Mutating a nanobody against a Campylobacter fetus CDC27 family protein

The surface that this nanobody covers on its target, a CDC27 family protein from Campylobacter fetus, is almost entirely helical. It presents two phenylalanines, a tryptophan and several aliphatic side chains, along with lysines, acidic residues and a few small polar groups.

Target sequence: MIIKYAILLAEEFYKQNDYENAIKWAFTINSIDENEVKGWVIFAKAKYKIGKKEDALTVLNALQEKNISASIEELIEQIKKETL

Starting nanobody sequence: QVQLVESGGGLVQAGGSLKVSCAASGRTFSVYNMAWFRQAPGKEREFVSGIDFLLNTKYADSVKGRFTISRDNTKNTVSLQMDSLKPEDTAVYYCAAVLVLSLKIDIPEKYDYWGQGTQVTVSS

Predicted starting complex, target first:
């Protein structure tokens, strides 16, 4: 599977508020490339949107330990403050 | 962050059944991929079965049709029902967990958390 299609599907499902499918396709992204930040980010955002705030933070904190990024830190703060 | 404790091991005769369970403590069990590995004396640790957080399962060829993995996210447990046991199934069975968004759940080096193991002995 070409990763760019998995990213587009995950993004489109997230935009349509279909968070279950967004989560499945985010998982597929990272099955192709474990280091693809978009997969981790879409997964965390979708988990937050379905009321799983702690799941989202756990995933993002794990990602931050692997790949330190200012955009990841901002997303973590938005979720903690519930302003996403 | 996650602590894993196995239970349910023991001695069973060939052809018998046994259920091993893994209790997870810590937060957000539901986002972890879980697996059972086993290691017999003098052998390398080998994959037995895994279950991801979406409930997709994978089995080693040697246990397909005989073993069933399941998880209960409300009880924070993962279980392995082992039927039609053979002497070759004798090993220490380890529960393992990892937070990775991947379908590659059969690679032991990917797992961050391990239990202490539970002995399963199958007599002929």
């Amino acid at each position: 599977m070409i990763i760019k299609y998995a990213i587009l599907l995950a993004e489109e499902f997230y935009k349509q508020n279909d968070y279950e499918n967004a989560i499945k396709w985010a998982f597929t992204i990272n099955s192709i490339d474990e280091n693809e930040v978009k997969g981790w980010v879409i997964f965390a955002k979708a988990k937050y949107k379905i009321g799983k705030k702690e799941d989202a933070l756990t995933v993002l904190n794990a990602l931050q330990e692997k790949n330190i990024s200012a955009s990841i830190e901002e997303l973590i703060e938005q979720i903690k403050k519930e302003t996403l | 962050q996650v602590q894993l404790v196995e239970s349910g091991g023991g001695l069973v005769q060939a052809g018998g059944s046994l259920k091993v369970s893994c209790a997870a403590s810590g937060r957000t069990f539901s986002v972890y991929n879980m697996a059972w590995f086993r290691q017999a004396p003098g052998k390398e640790r080998e994959f037995v079965s895994g279950i991801d957080f979406l409930l997709n399962t994978k089995y080693a060829d040697s246990v397909k049709g005989r073993f069933t993995i399941s998880r209960d996210n409300t009880k924070n447990t993962v279980s392995l029902q082992m039927d039609s046991l053979k002497p070759e199934d004798t090993a220490v069975y380890y529960c393992a967990a990892v937070l990775v968004l991947s379908l590659k759940i059969d690679i032991p080096e990917k797992y961050d958390y391990w239990g202490q193991g539970t002995q399963v002995t199958v007599s002929s």

Residues are numbered sequentially along each chain, without an antibody numbering scheme. All structures and binding outcomes here come from computational prediction, and none has been measured.

In the starting model, the binder's CDR1 loop lies against target F43, E54, D55 and T58, while CDR2 gathers around target F27. CDR3 lays three leucines, L99, L101 and L103, across the helices, and its K110 forms a salt bridge with target E34. Each trial is made from, and compared with, the running best, which is initially this design.

Trial 1. What happens when the binder takes T28->W, S30->K, L99->F and L101->A together? Prediction: The set is expected to hurt. Binder T28 and S30 originally hydrogen-bond to target T58 and D55, while the two leucines cover nonpolar surface that includes target V59, W40 and F43. The variant cannot be placed reliably, so its contacts are unknown, and no one mutation can be blamed.

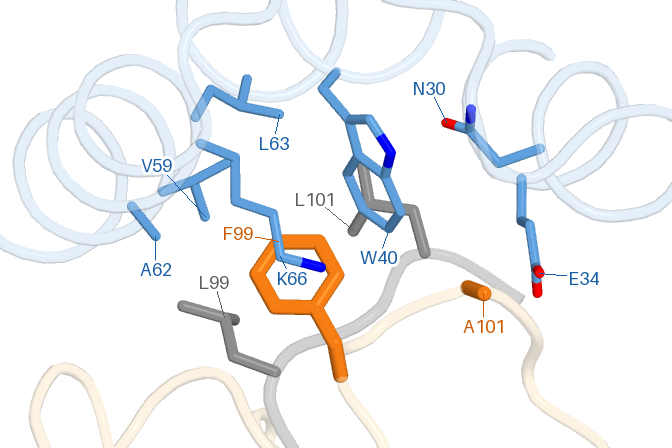
L101->A and L99->F near target W40, V59 and A62, with old side chains gray, new ones orange and target residues blue. Only one of the repeated predictions is pictured each time, with dashes for its possible hydrogen bonds; the text goes by what most predictions agree on, which may be fewer bonds.

Trial 2. How does the binder respond to S102->H in CDR3? Prediction: The mutation is predicted to be neutral and is not kept. Serine only grazes target F27, N30 and S31, whereas histidine hydrogen-bonds to target K66. Meanwhile binder L99 loses contact with target T58, which may offset the new bond.

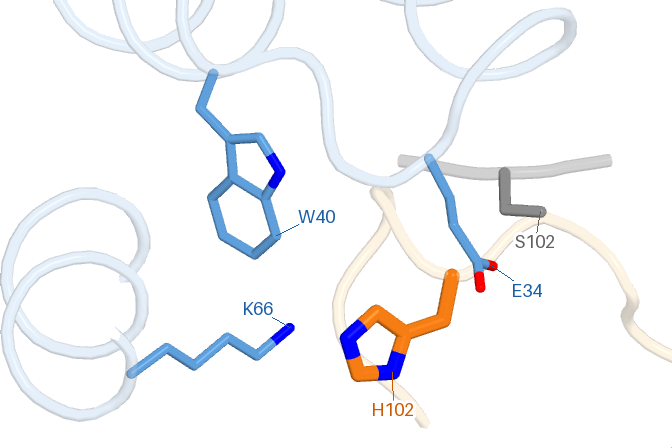
S102->H with target E34, W40 and K66, the old binder overlaid on the new pose.

Trial 3. What does V100->M in CDR3 do? Prediction: The modelled interface is about as good as before, and valine stays. Valine brushes target F27 and W40, and methionine brushes only W40, so the extra length seems to find nothing to fill. Binder L99 again slips off target T58.

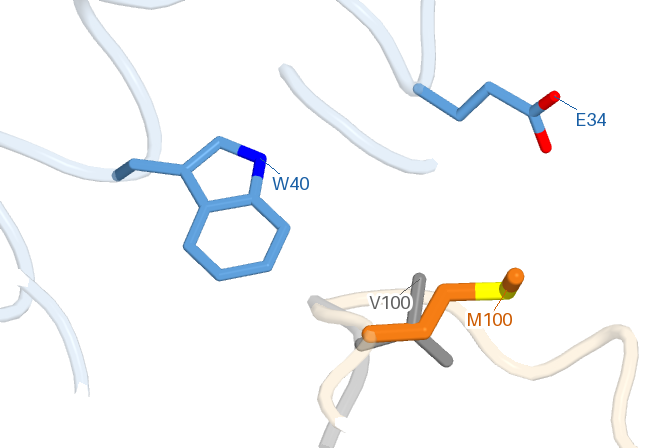
V100->M beside target E34 and W40.

Trial 4. What follows from combining T28->I, S30->I, D52->N and L101->R across the binder's three loops? Prediction: The modelled interface deteriorates. The isoleucines remove the hydroxyls that bond to target T58 and D55, asparagine alters a neighbour of target F27, and arginine brings charge to the position facing target W40 and F43. No dependable binding geometry emerges, and these possible causes cannot be separated.

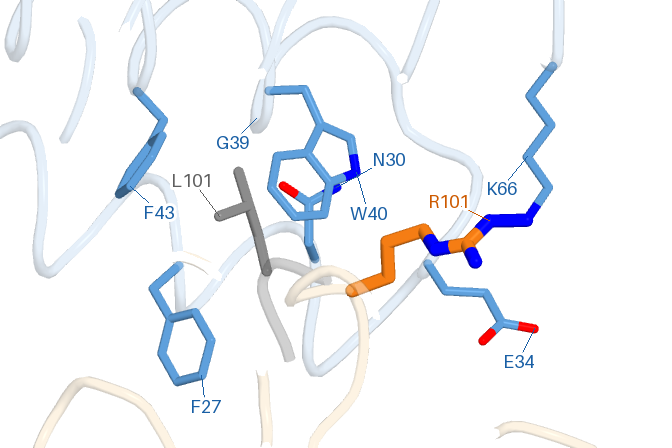
L101->R among target F27, N30, W40 and F43.

Trial 5. What is the effect of L101->E alone in CDR3? Prediction: It is predicted to be deleterious, so the starting design remains the running best. Leucine rests against target N30, W40 and F43, while the glutamate variant has no clear placement. A likely reason is that a carboxylate must shed water to lie against these aromatic rings and gets little in return.

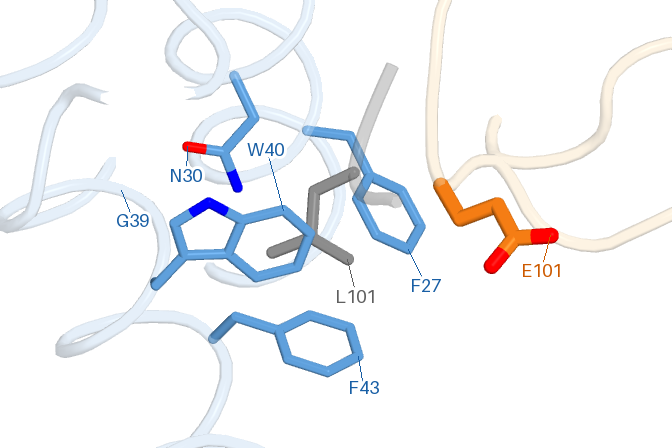
L101->E with target N30, W40 and F43.

Trial 6. How does S102->F in CDR3 fare? Prediction: It is expected neither to help nor to hurt, and serine is retained. Unlike the lightly engaged serine, the ring leans on target K66, and binder L101 gains target L63. However, binder L99 loses target T58 and V59, so contact appears to be traded from one spot to another.

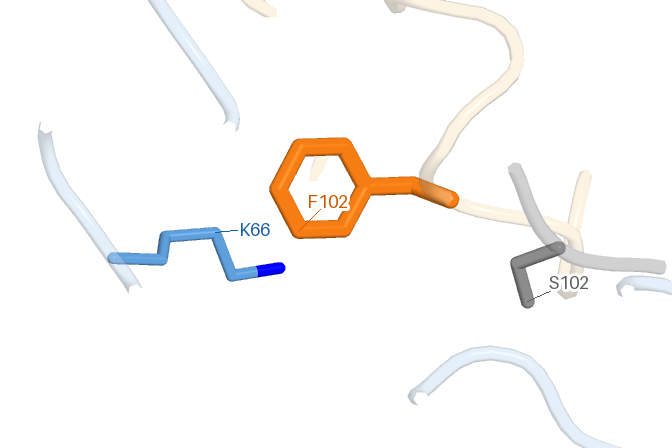
S102->F and target K66, with the old binder superimposed on the new pose.

Trial 7. What comes of L54->V in CDR2? Prediction: Little change is expected, and leucine stays. Valine still lies against target F27, although binder L103 loses target S31. A shorter nonpolar side chain is apparently enough to maintain the contact with the ring.

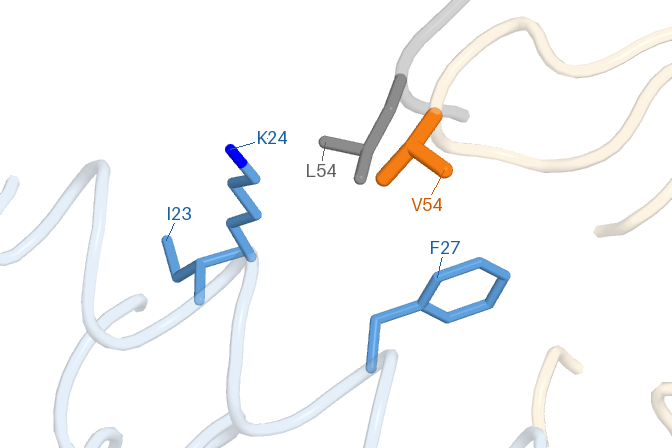
L54->V near target I23, K24 and F27.

Trial 8. What does F53->M in CDR2 do to the interface? Prediction: The modelled interface improves, and this variant becomes the running best. Phenylalanine contacts target I23, F27 and F43. Methionine keeps only the two aromatic partners, and binder L99 loses its packing against target T58 and V59. These losses do not explain the gain, though a flexible thioether chain may fit the rings more comfortably than a rigid third ring.

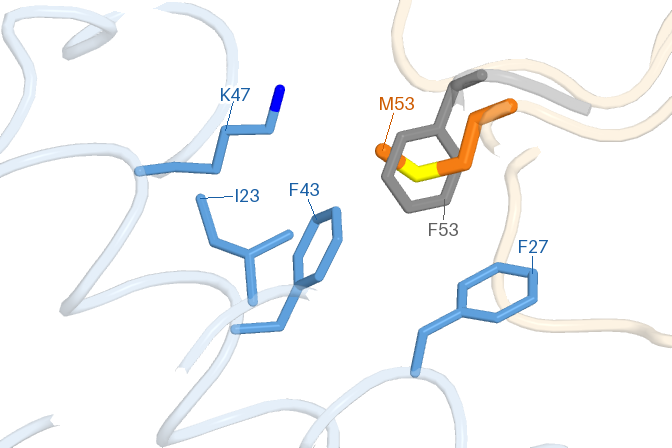
F53->M with target I23, F27, F43 and K47.

Trial 9. How does the binder fare with T28->Y, V31->R, L54->I and L101->W? Prediction: The combination is expected to hurt greatly. In the running best, T28 meets target E54 and T58, V31 meets target D55, T58 and V59, L54 meets target F27, and L101 meets target W40 and L63. Three of the replacements are much larger, so crowding is plausible, but the variant's position is too uncertain to test that idea.

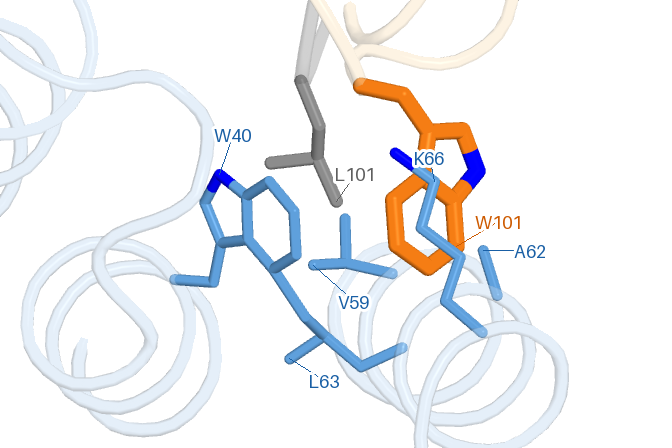
L101->W near target W40, V59 and L63, with the variant overlaid on the earlier design's pose.

Trial 10. What results from T28->E in CDR1? Prediction: The effect is predicted to be neutral, and threonine is kept. Glutamate retains target T58 but gives up target E54, and the binder shifts. Its L99 gains target W40 and A62 and its L101 gains target F27, while its V100 and L103 lose target F43 and N30, respectively. The rearrangement seems to accommodate the new charge without net benefit.

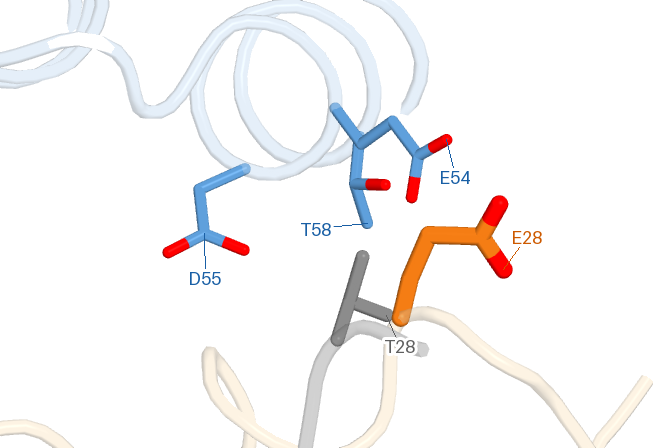
T28->E beside target E54, D55 and T58.

Trial 11. What happens with L99->W in CDR3? Prediction: The modelled interface deteriorates sharply. Leucine now only skims target T58 and A62, yet tryptophan leaves the binder without a reliable placement. Light contact need not mean spare room, and the indole is probably too bulky to sit against this helix.

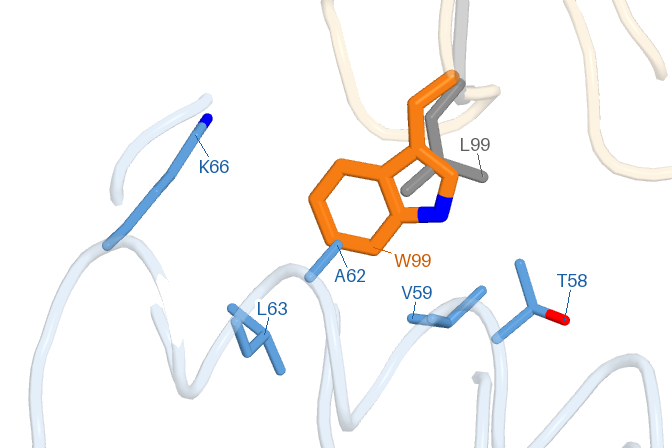
L99->W near target T58, V59 and A62, with the variant superimposed on the earlier design's pose.

Trial 12. What do the binder mutations T28->H, V31->H, M53->L and L101->M do together? Prediction: They are predicted to be strongly deleterious. The set alters CDR1 where it meets target E54, D55, T58 and V59, CDR2 where it meets target F27 and F43, and CDR3 where it meets target W40 and L63. With no trustworthy model of the new complex, the loss cannot be assigned to the histidines or to either conservative swap.

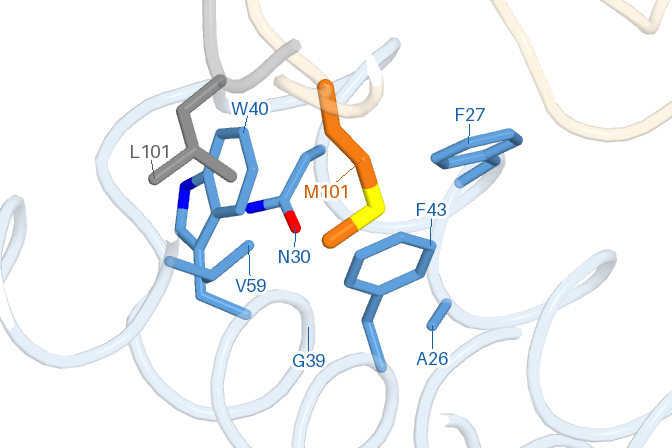
L101->M among target F27, W40, F43 and V59.

Trial 13. How does L103->I in CDR3 affect the design? Prediction: It is expected to help, and it joins M53 in the running best. Leucine contacts target F27, N30 and S31 and makes a backbone hydrogen bond to target E34, while isoleucine keeps only F27 and S31. The contacts leave the improvement unexplained, although branching closer to the backbone might favor a suitable loop shape.

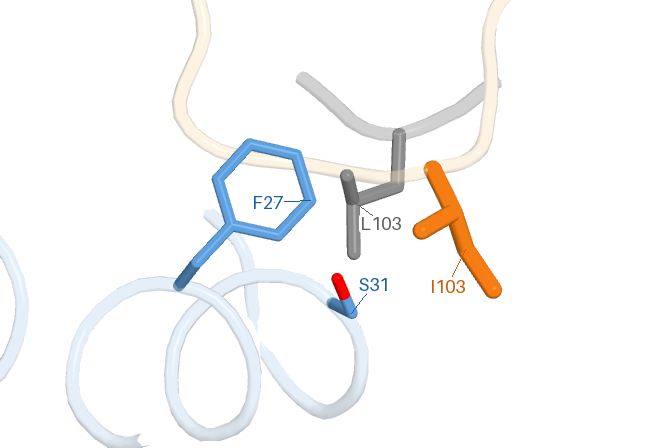
L103->I with target F27 and S31, the old binder overlaid on the new pose.

Trial 14. What is the consequence of D106->G in CDR3? Prediction: The mutation is expected to hurt and is dropped. Neither residue makes lasting contact with the target, so the cause is presumably indirect. Glycine allows more backbone freedom and could loosen the loop that presents the contacting residues.

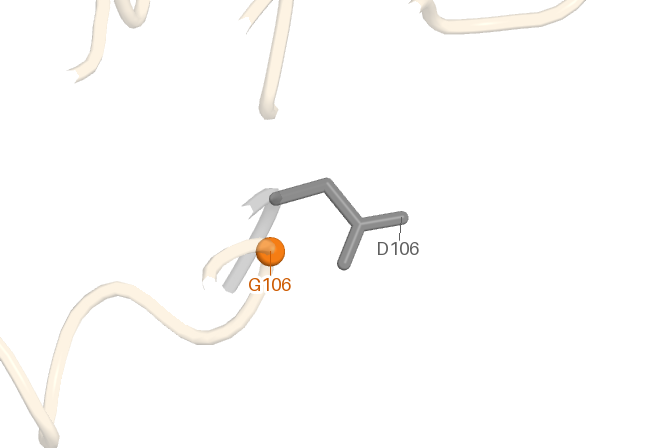
D106->G in the binder, with no target residue near enough to draw.

Trial 15. What comes of making S30->P, L54->M, L99->I and K110->R in the binder at once? Prediction: The set is predicted to be beneficial, and all four enter the running best. Proline gives up serine's hydrogen bond to target D55 and only grazes target K47 and D55. Methionine keeps leucine's contacts with target K24 and F27, and isoleucine adds target A62 to T58. Arginine forms a salt bridge with target E34, which lysine by this stage scarcely reaches. Binder V31 also gains target T58, and binder L101 gains target K66. The added packing and charge pairing may outweigh the lost bond, but no single mutation can take the credit.

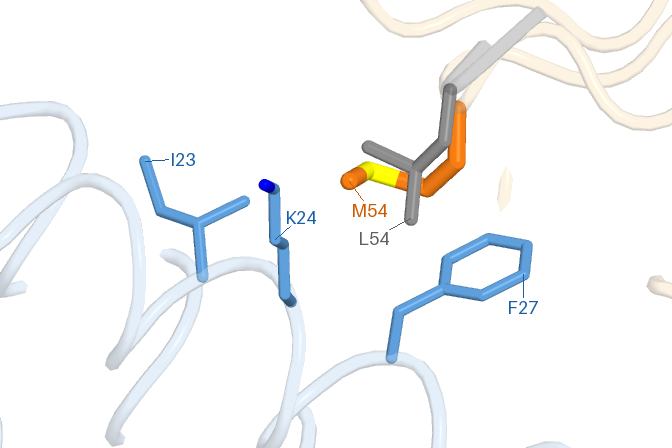
L54->M beside target I23, K24 and F27.

Trial 16. How does the design respond to M54->N in CDR2? Prediction: This is expected to hurt badly, so methionine stays. It lies against target K24 and F27, whereas the asparagine variant finds no convincing position. Since leucine and valine also maintain the F27 contact, the site probably needs nonpolar surface, which a short polar amide supplies poorly.

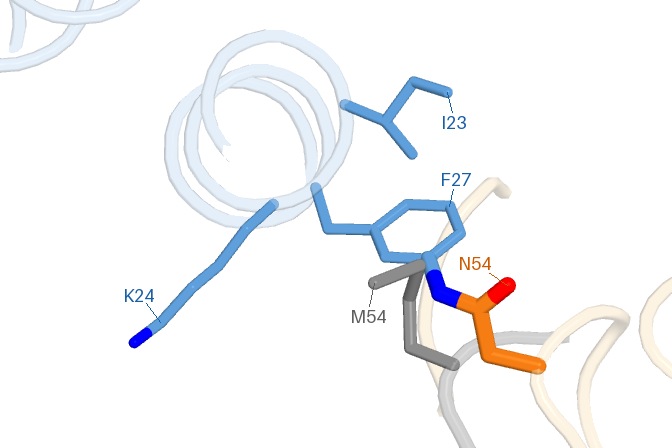
M54->N with target I23, K24 and F27.

Trial 17. What does I103->F in CDR3 do? Prediction: The modelled interface deteriorates severely, and isoleucine stays. In the running best it contacts target S31, E34 and W40, while phenylalanine retains only S31. The broad, rigid ring seems unable to settle where leucine and isoleucine both fit.

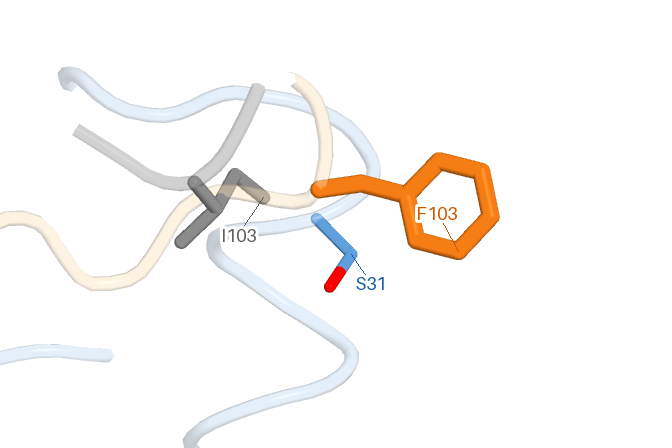
I103->F and target S31, with the old binder superimposed on the new pose.

The best design overall comes from trial 15 and carries S30->P, F53->M, L54->M, L99->I, L103->I and K110->R. Its interface is modelled with confidence and is predicted to be far better than that of the starting design.

Final nanobody sequence: QVQLVESGGGLVQAGGSLKVSCAASGRTFPVYNMAWFRQAPGKEREFVSGIDMMLNTKYADSVKGRFTISRDNTKNTVSLQMDSLKPEDTAVYYCAAVIVLSIKIDIPERYDYWGQGTQVTVSS

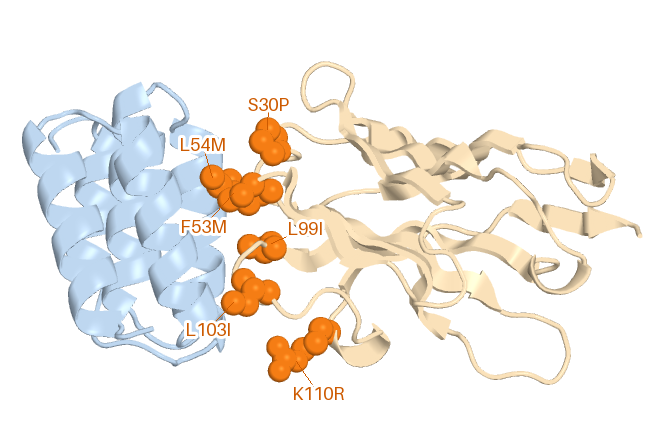
The whole final complex, with the target pale blue, the binder pale orange and the side chains that differ from the start as orange spheres.

The predictions favor a binder that covers target F27, W40 and F43 with medium-sized nonpolar side chains. In CDR2, M53 lies on target F27 and F43 and is preferred to phenylalanine, while position 54 accepts leucine, valine or methionine and joins binder D52 against target F27. In CDR3, V100, L101 and I103 surround target W40, with isoleucine preferred to leucine at 103, and I99 meets target T58 and A62.

Around this core, the favored design keeps the compact T28 and V31 against the helix bearing target T58, and pairs R110 with target E34. Its P30, M54, I99 and R110 are supported as an improvement only as a group, and the larger residues tried at binder positions 100 and 102 bring no predicted gain. The predictions argue against a negative charge at binder position 101, a polar amide at 54, bulky aromatic rings at 99 or 103, and glycine in place of D106.